Engineer: The surface our nanobody covers is mostly helical, with a patch of leucines and phenylalanines bordered by polar and charged side chains. It belongs to a DNA-binding helix-turn-helix protein from Leptospira.

The target sequence is: MLEGIDLEKVKTKLNHFLDSKGFIDEELRLPDFATDVGLTTHQASYYLNRYLNMSFTDFLQFHRINEVKNMIRINANFNLLNIALECGFNSPSSFHRACIKFTGKSPRDLKKDIFSNESSSNTIPQKPKTQSDSFKDVDS

The starting nanobody is: QLQLVESGGGLVQAGGSMRLSCAASRNVVYYESGWHRQAPGKQRELVAKIEFVKETYADSVKGRFTISRDNTKNTVYLQMNSLKVEDTAVYYCAAREQNDRNGYWGQGTQVTVSS

Here is the predicted structure of the unmutated complex.
């Protein structure tokens, strides 16, 4: 489907789209995203689904939730709904569903959890599980 | 719960190459994922990670190691070229949700570089 497309150029444009926070535009539609990354609408859908294994809706909501987390850290006293609107969510219910989907937490619990994590490293080692019956996992 | 299984380790001569694989039980695109290593007597250190499409490398491996991801196979790779004796370590695949304090680790795979 993407024959003849310079995928490194697409990746570069995608990184620029992300760095400029193109996903916070609540009016953004798949054709607009496609233009931003130098693809047709069909090519953009294929790229997201086949190369990144995600839908356009999930792509937007994932990045919007990550920006919500960033804004919570920067602006601890800001209203969560206002943060969500700034990040491109257009309703409280869509924001709530995305928080659950991508973090497992309600917006309120996400905020609480972010502040409990601010003093810790992202690389804290965890002890291995003691299970003997399959591939080993590392405990959290 | 995310499960991670490493493969591809072993013994290799200095200057050689090796590729590690980490099979995940879920779509890793939603995780910050990558590789850490722990040499004998040293603390575990980040080697490489990938966060969506952004790659980060430790200074000691830049230009020699490449991280990649196949999201359709839920697999993360570490290509290691121009290997040195100091690259000898247990290599761990790791993943976590963005900005989560806890993550998931594989059990590790030994990489031994002989001179």
């Amino acid at each position: 489907m993407l024959e003849g497309i310079d995928l490194e150029k697409v990746k570069t444009k995608l990184n620029h789209f992300l760095d400029s926070k193109g996903f916070i535009d609540e009016e953004l539609r798949l054709p607009d995203f496609a233009t931003d990354v130098g693809l047709t609408t069909h090519q953009a859908s294929y790229y997201l689904n086949r190369y990144l294994n995600m839908s356009f809706t999930d792509f937007l909501q994932f990045h919007r939730i990550n920006e919500v987390k960033n804004m919570i850290r920067i602006n601890a006293n800001f209203n969560l709904l206002n943060i969500a609107l700034e990040c491109g969510f257009n309703s409280p219910s869509s924001f709530h569903r995305a928080c659950i989907k991508f973090t497992g937490k309600s917006p309120r619990d996400l905020k609480k959890d972010i502040f409990s994590n601010e003093s810790s490293s992202n690389t804290i080692p965890q002890k291995p599980k003691t299970q003997s019956d399959s591939f080993k996992d590392v405990d959290s | 719960q995310l499960q991670l299984v490493e493969s591809g380790g072993g013994l290799v001569q200095a200057g050689g190459s090796m590729r590690l694989s980490c099979a995940a039980s879920r779509n890793v695109v939603y995780y910050e994922s990558g590789w850490h290593r722990q040499a004998p007597g040293k603390q575990r250190e980040l080697v490489a990670k990938i966060e969506f499409v952004k790659e980060t490398y430790a200074d000691s491996v830049k230009g020699r190691f490449t991280i990649s991801r196949d999201n359709t196979k839920n697999t993360v790779y570490l290509q290691m070229n121009s290997l040195k004796v100091e690259d000898t370590a247990v290599y761990y695949c790791a993943a976590r949700e963005q900005n989560d304090r806890n993550g998931y680790w594989g059990q590790g795979t030994q990489v031994t570089v002989s001179s």

Analyst: Every structure and binding effect here is computed, with none measured. Numbering runs sequentially along each chain and follows no antibody scheme.

Engineer: The first round pairs Y30I in CDR1 with F52V in CDR2. How does it fare?

Analyst: It ranks far worse than the start. Binder Tyr30 originally rests against target Met54, Phe62 and Phe102, while binder Phe52 nestles among target Leu14, Leu18, Leu52, Met54, Phe59 and His63. The variant has no reliable placement. Smaller side chains probably underfill this hydrophobic patch, though either swap could be responsible.

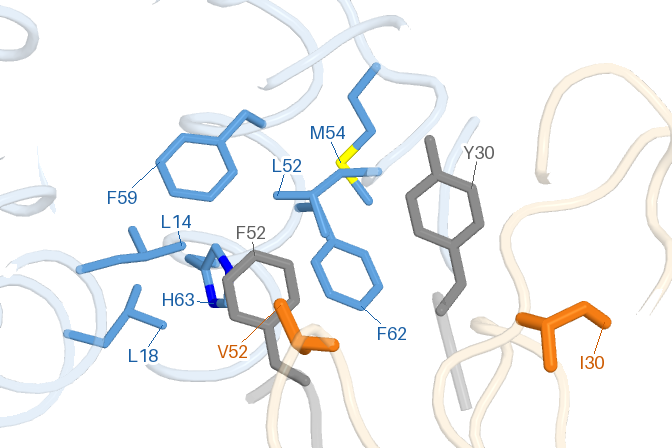
F52V and Y30I, with old side chains gray, new ones orange and target residues blue, including Leu18, Met54 and Phe62. Here and below, any dashes link polar atoms that lie close in one sampled model; the text counts only contacts that most of the models share.

Engineer: What about Y30N alone?

Analyst: That scores far below the start, and its binding mode is uncertain. Asparagine is short and polar, so it likely cannot replace the broad ring that tyrosine offers the target's methionine and phenylalanines.

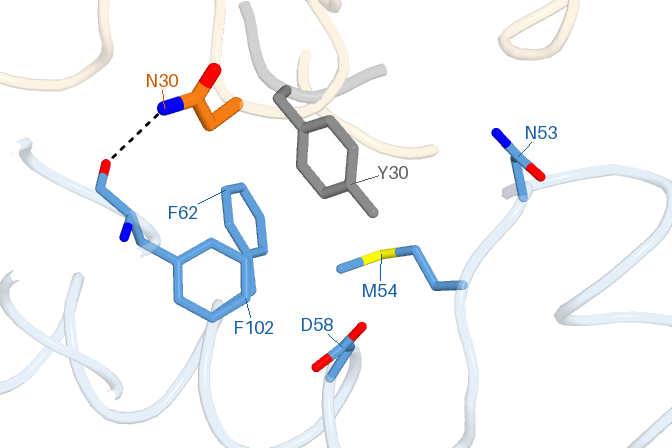
Y30N beside target Met54, Phe62 and Phe102.

Engineer: And F52S with G103D in CDR3?

Analyst: The pair ranks far worse, with no dependable pose. Serine would leave a small hydroxyl where the ring meets the target's leucines. Binder Gly103 has no steady contact, but aspartate might disturb its loop, so the blame stays undivided.

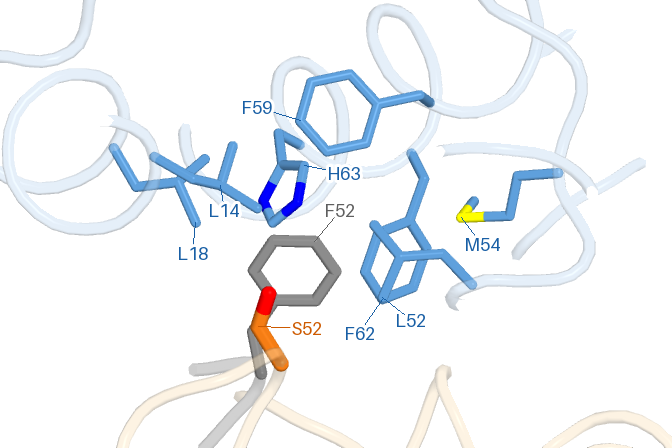
F52S among target Leu14, Leu18, Leu52 and Phe59.

Engineer: Suppose F52I comes with N102D, another CDR3 swap.

Analyst: They are predicted to destabilize the complex greatly, leaving no trustworthy structure. Binder Asn102 has no lasting contact to lose. Isoleucine is still hydrophobic, which hints that the ring's shape matters, although the added charge could also contribute.

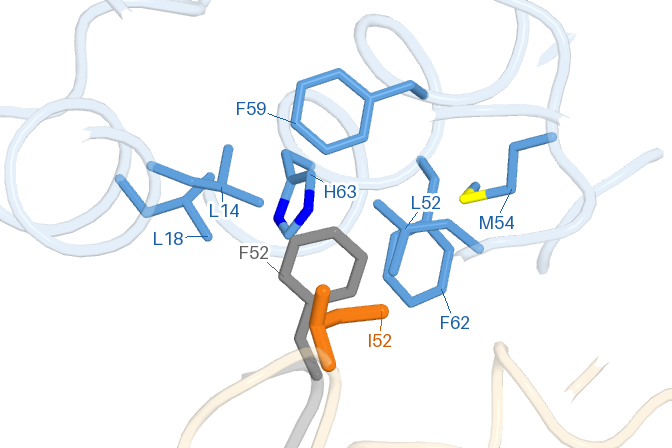
F52I with target Leu18, Met54, Phe59 and His63.

Engineer: What does K54R do in CDR2?

Analyst: It ranks better and becomes the running best. Binder Lys54 forms a salt bridge with target Asp19. Arginine keeps it and, in a shifted pose, also lies against target Asn15 and hydrogen-bonds to it. Its broad guanidinium group plausibly serves both neighbours at once.

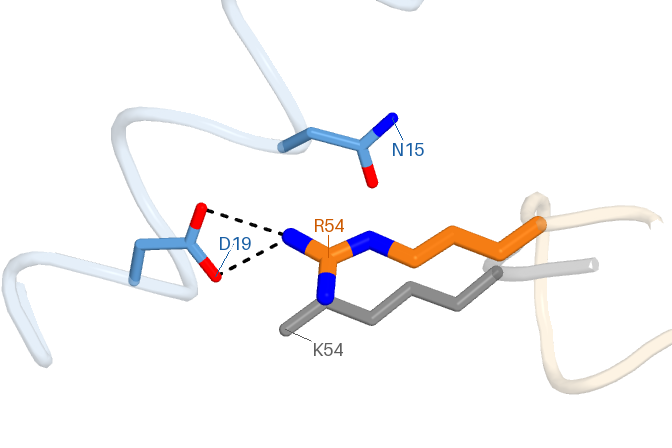
K54R near target Asn15 and Asp19.

Engineer: With K54R carried forward, how does Y30I do by itself?

Analyst: It scores far below the running best and cannot be placed with confidence. This swap is therefore damaging without F52V. Hydrophobicity alone seems insufficient against target Met54, Phe62 and Phe102, where a flat ring probably fits better than a branched chain.

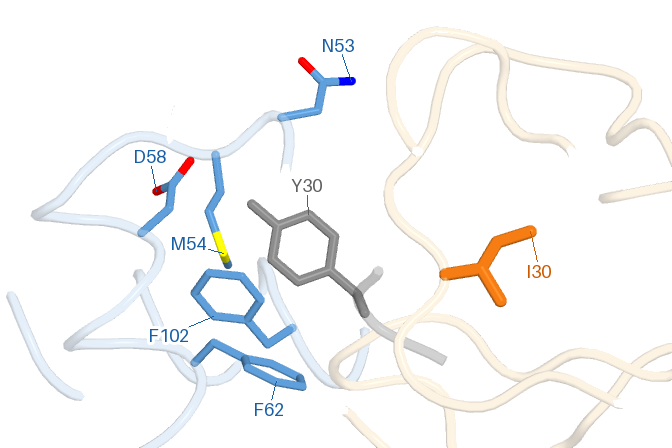
Y30I laid onto the earlier design's pose, near target Met54, Phe62 and Phe102.

Engineer: What happens with N102L?

Analyst: The design ranks worse. In the running best, binder Asn102 just grazes target Asp137. With leucine, the pose moves and the side chain finds no steady partner. Exposing a greasy group may carry a cost, but such a faint contact explains little.

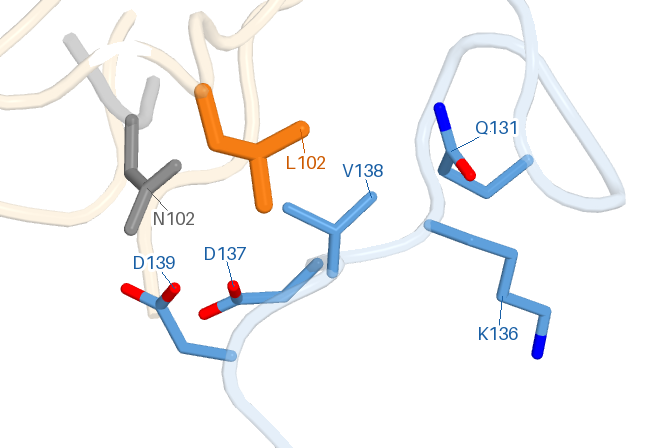
N102L with target Lys136, Asp137 and Val138.

Engineer: How about E32D in CDR1 together with G103V?

Analyst: This pair is predicted to stabilize the complex, and both swaps join K54R in the running best. Neither old residue holds a contact. Now binder Asp32 leans on target Phe135 and binder Val103 on target Ser132, both in the target's C-terminal tail. The added packing may help, but neither swap can take the credit alone.

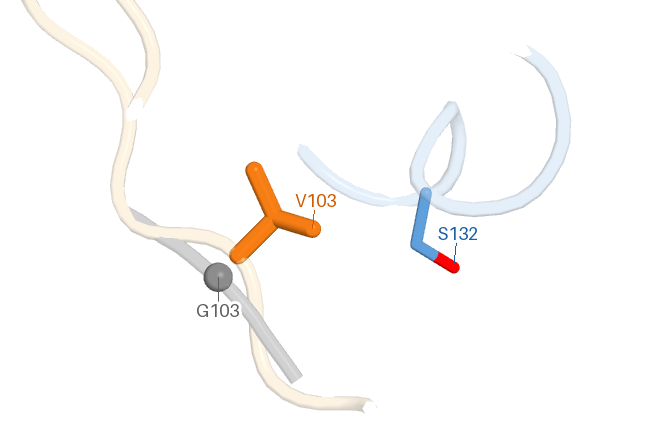
G103V beside target Ser132, with the old binder laid onto the new pose.

Engineer: The next round combines R54H with Q98N in CDR3.

Analyst: It ranks far worse, and no convincing pose emerges. Binder Arg54 touches target Asn15 and pairs with Asp19, a salt bridge that shorter, mostly neutral histidine would struggle to keep. Binder Gln98 hydrogen-bonds to target Asn66 and, through its backbone, to Lys69. Asparagine shortens its reach, so either change might be costly.

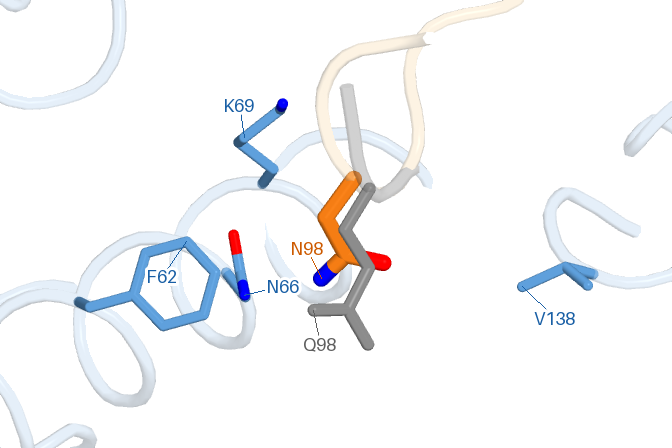
Q98N near target Phe62, Asn66 and Lys69.

Engineer: Where does T56I in CDR2 land?

Analyst: It scores about level with the running best and is not kept. The pose shifts, but neither threonine nor isoleucine steadily engages the target, which may explain the indifference.

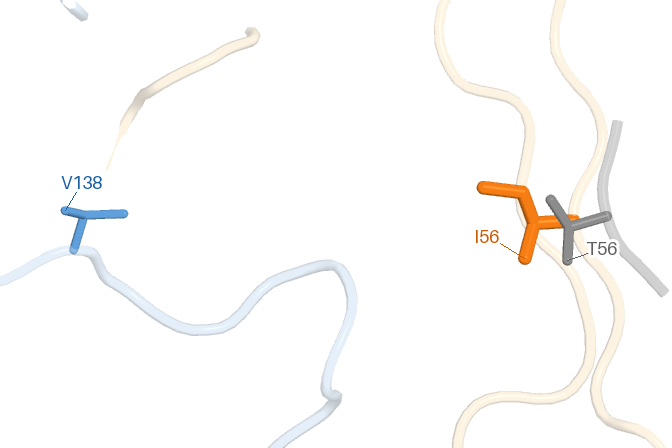
T56I with target Val138.

Engineer: And N27I in CDR1 alongside F52S?

Analyst: Together they score far below the running best, with the placement unresolved. Binder Asn27 hydrogen-bonds to the backbone of target Asn53, which an isoleucine side chain cannot do. Serine again removes the ring from the leucine-rich pocket. That loss is a recurring suspect, though it always comes with another swap.

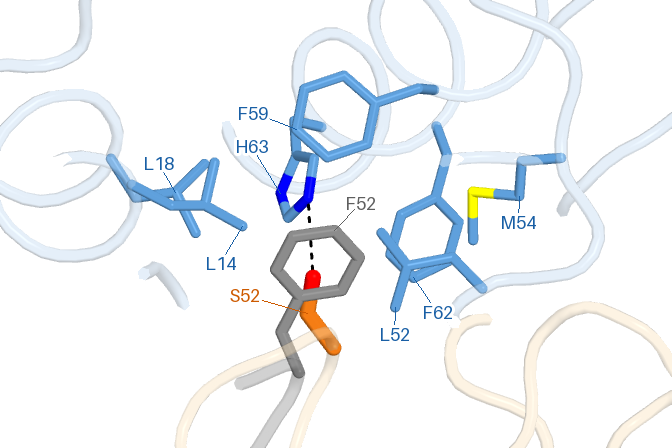
F52S amid target Leu14, Leu18, Met54 and Phe59.

Engineer: What comes of N99E in CDR3?

Analyst: It ranks about the same, so asparagine stays. Binder Asn99 hydrogen-bonds to target Asn70 and the backbone of Asn66. Glutamate gives up those bonds for packing against target Asn66 and a salt bridge with Arg73, while binder Lys49 gains a hydrogen bond to the backbone of target Phe135. The gains and losses appear to cancel.

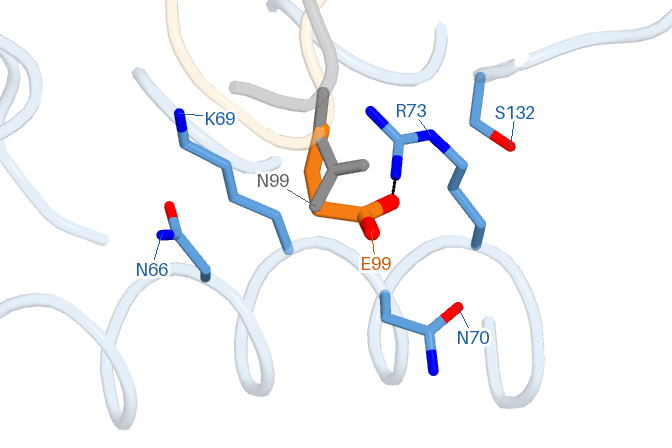
N99E near target Asn66, Lys69, Asn70 and Arg73.

Engineer: How does Y30R compare?

Analyst: It is predicted to destabilize the complex severely. Arginine still reaches target Phe62 and Phe102 but loses Met54. As the pose changes, binder Asn27 loses its hydrogen bond, and binder Phe52 trades target Leu14 for Phe62. Like isoleucine and asparagine, arginine lacks the aromatic ring this patch seems to prefer, and it brings a charge besides.

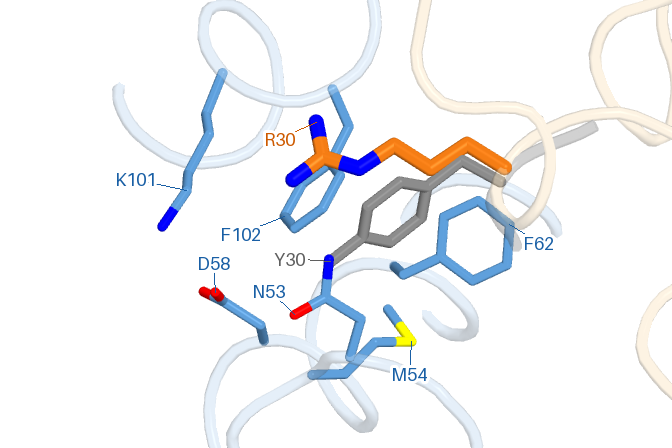
Y30R beside target Met54, Phe62, Lys101 and Phe102.

Engineer: What about V53W in CDR2?

Analyst: That ranks far worse. Binder Val53 sits against target Lys11 and Leu14, whereas the tryptophan variant has no credible pose. The bulky indole may simply lack room against that helix.

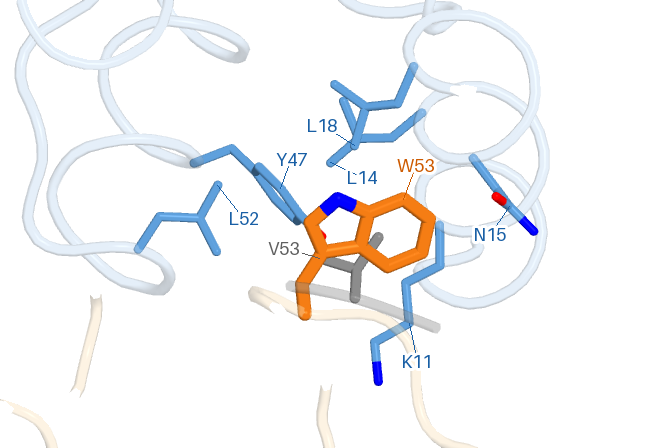
V53W with target Lys11, Leu14, Asn15 and Leu18.

Engineer: And E97L in CDR3?

Analyst: It scores above the running best and is kept. Binder Glu97 only brushes target Lys69 and Phe102, while leucine settles against target Thr103. A nonpolar side chain probably suits this edge of the hydrophobic patch better.

The pose also adjusts, which may contribute. Binder Gln98 gains hydrogen bonds to target Asn70 and the backbone of Asn66, and binder Arg101 meets target Asn117. Binder Asn99 gives up its own bond to that backbone and its contact with target Lys69.

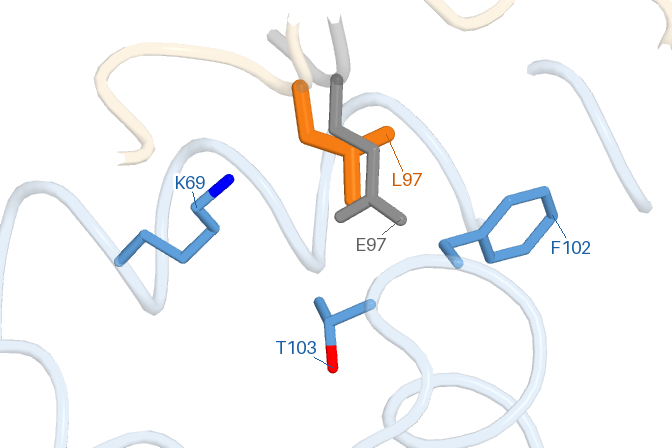
E97L near target Lys69, Phe102 and Thr103.

Engineer: Which design is best overall?

Analyst: The one carrying E32D, K54R, E97L and G103V. It ranks far better than the start, and its interface is predicted with confidence.

Its sequence is: QLQLVESGGGLVQAGGSMRLSCAASRNVVYYDSGWHRQAPGKQRELVAKIEFVRETYADSVKGRFTISRDNTKNTVYLQMNSLKVEDTAVYYCAARLQNDRNVYWGQGTQVTVSS

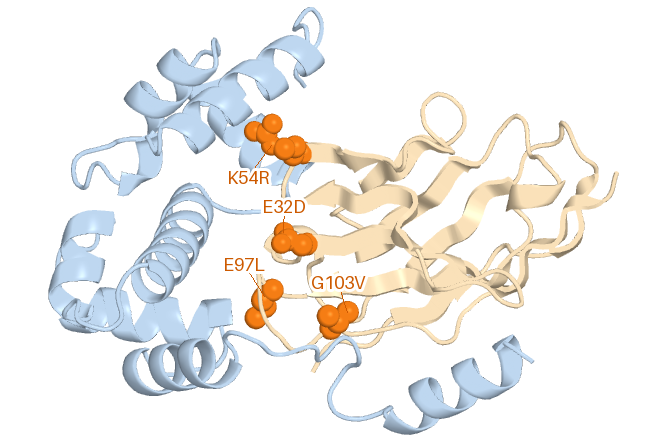
The whole final complex, with the target pale blue, the binder pale orange and side chains that differ from the start as orange spheres.

Engineer: So what does this target want from a binder?

Analyst: The predictions favor aromatic rings on its hydrophobic patch: binder Tyr30 against target Met54, Phe62 and Phe102, and binder Phe52 in the neighbouring leucine-rich pocket. The case for Tyr30 is firmer because single swaps isolate it. Next to Phe52, they favor compact Val53, then Arg54 spanning target Asn15 and Asp19.

In CDR3, they favor nonpolar Leu97 against target Thr103, followed by polar residues that engage the target helix from Asn66 to Arg73. Binder position 99 accepts asparagine or glutamate. Binder Asp32 and Val103 are supported only as a pair, and their contacts vary: in the final model, Val103 touches target Thr123 and Asp32 has no steady partner. Salt bridges from binder Glu55 to target Lys11 and from binder Arg101 to target Asp113 also appear, though no swap tests them.

The predictions argue against giving up either ring, crowding binder position 53 with tryptophan, putting leucine at 102, or shortening Arg54 and Gln98 together.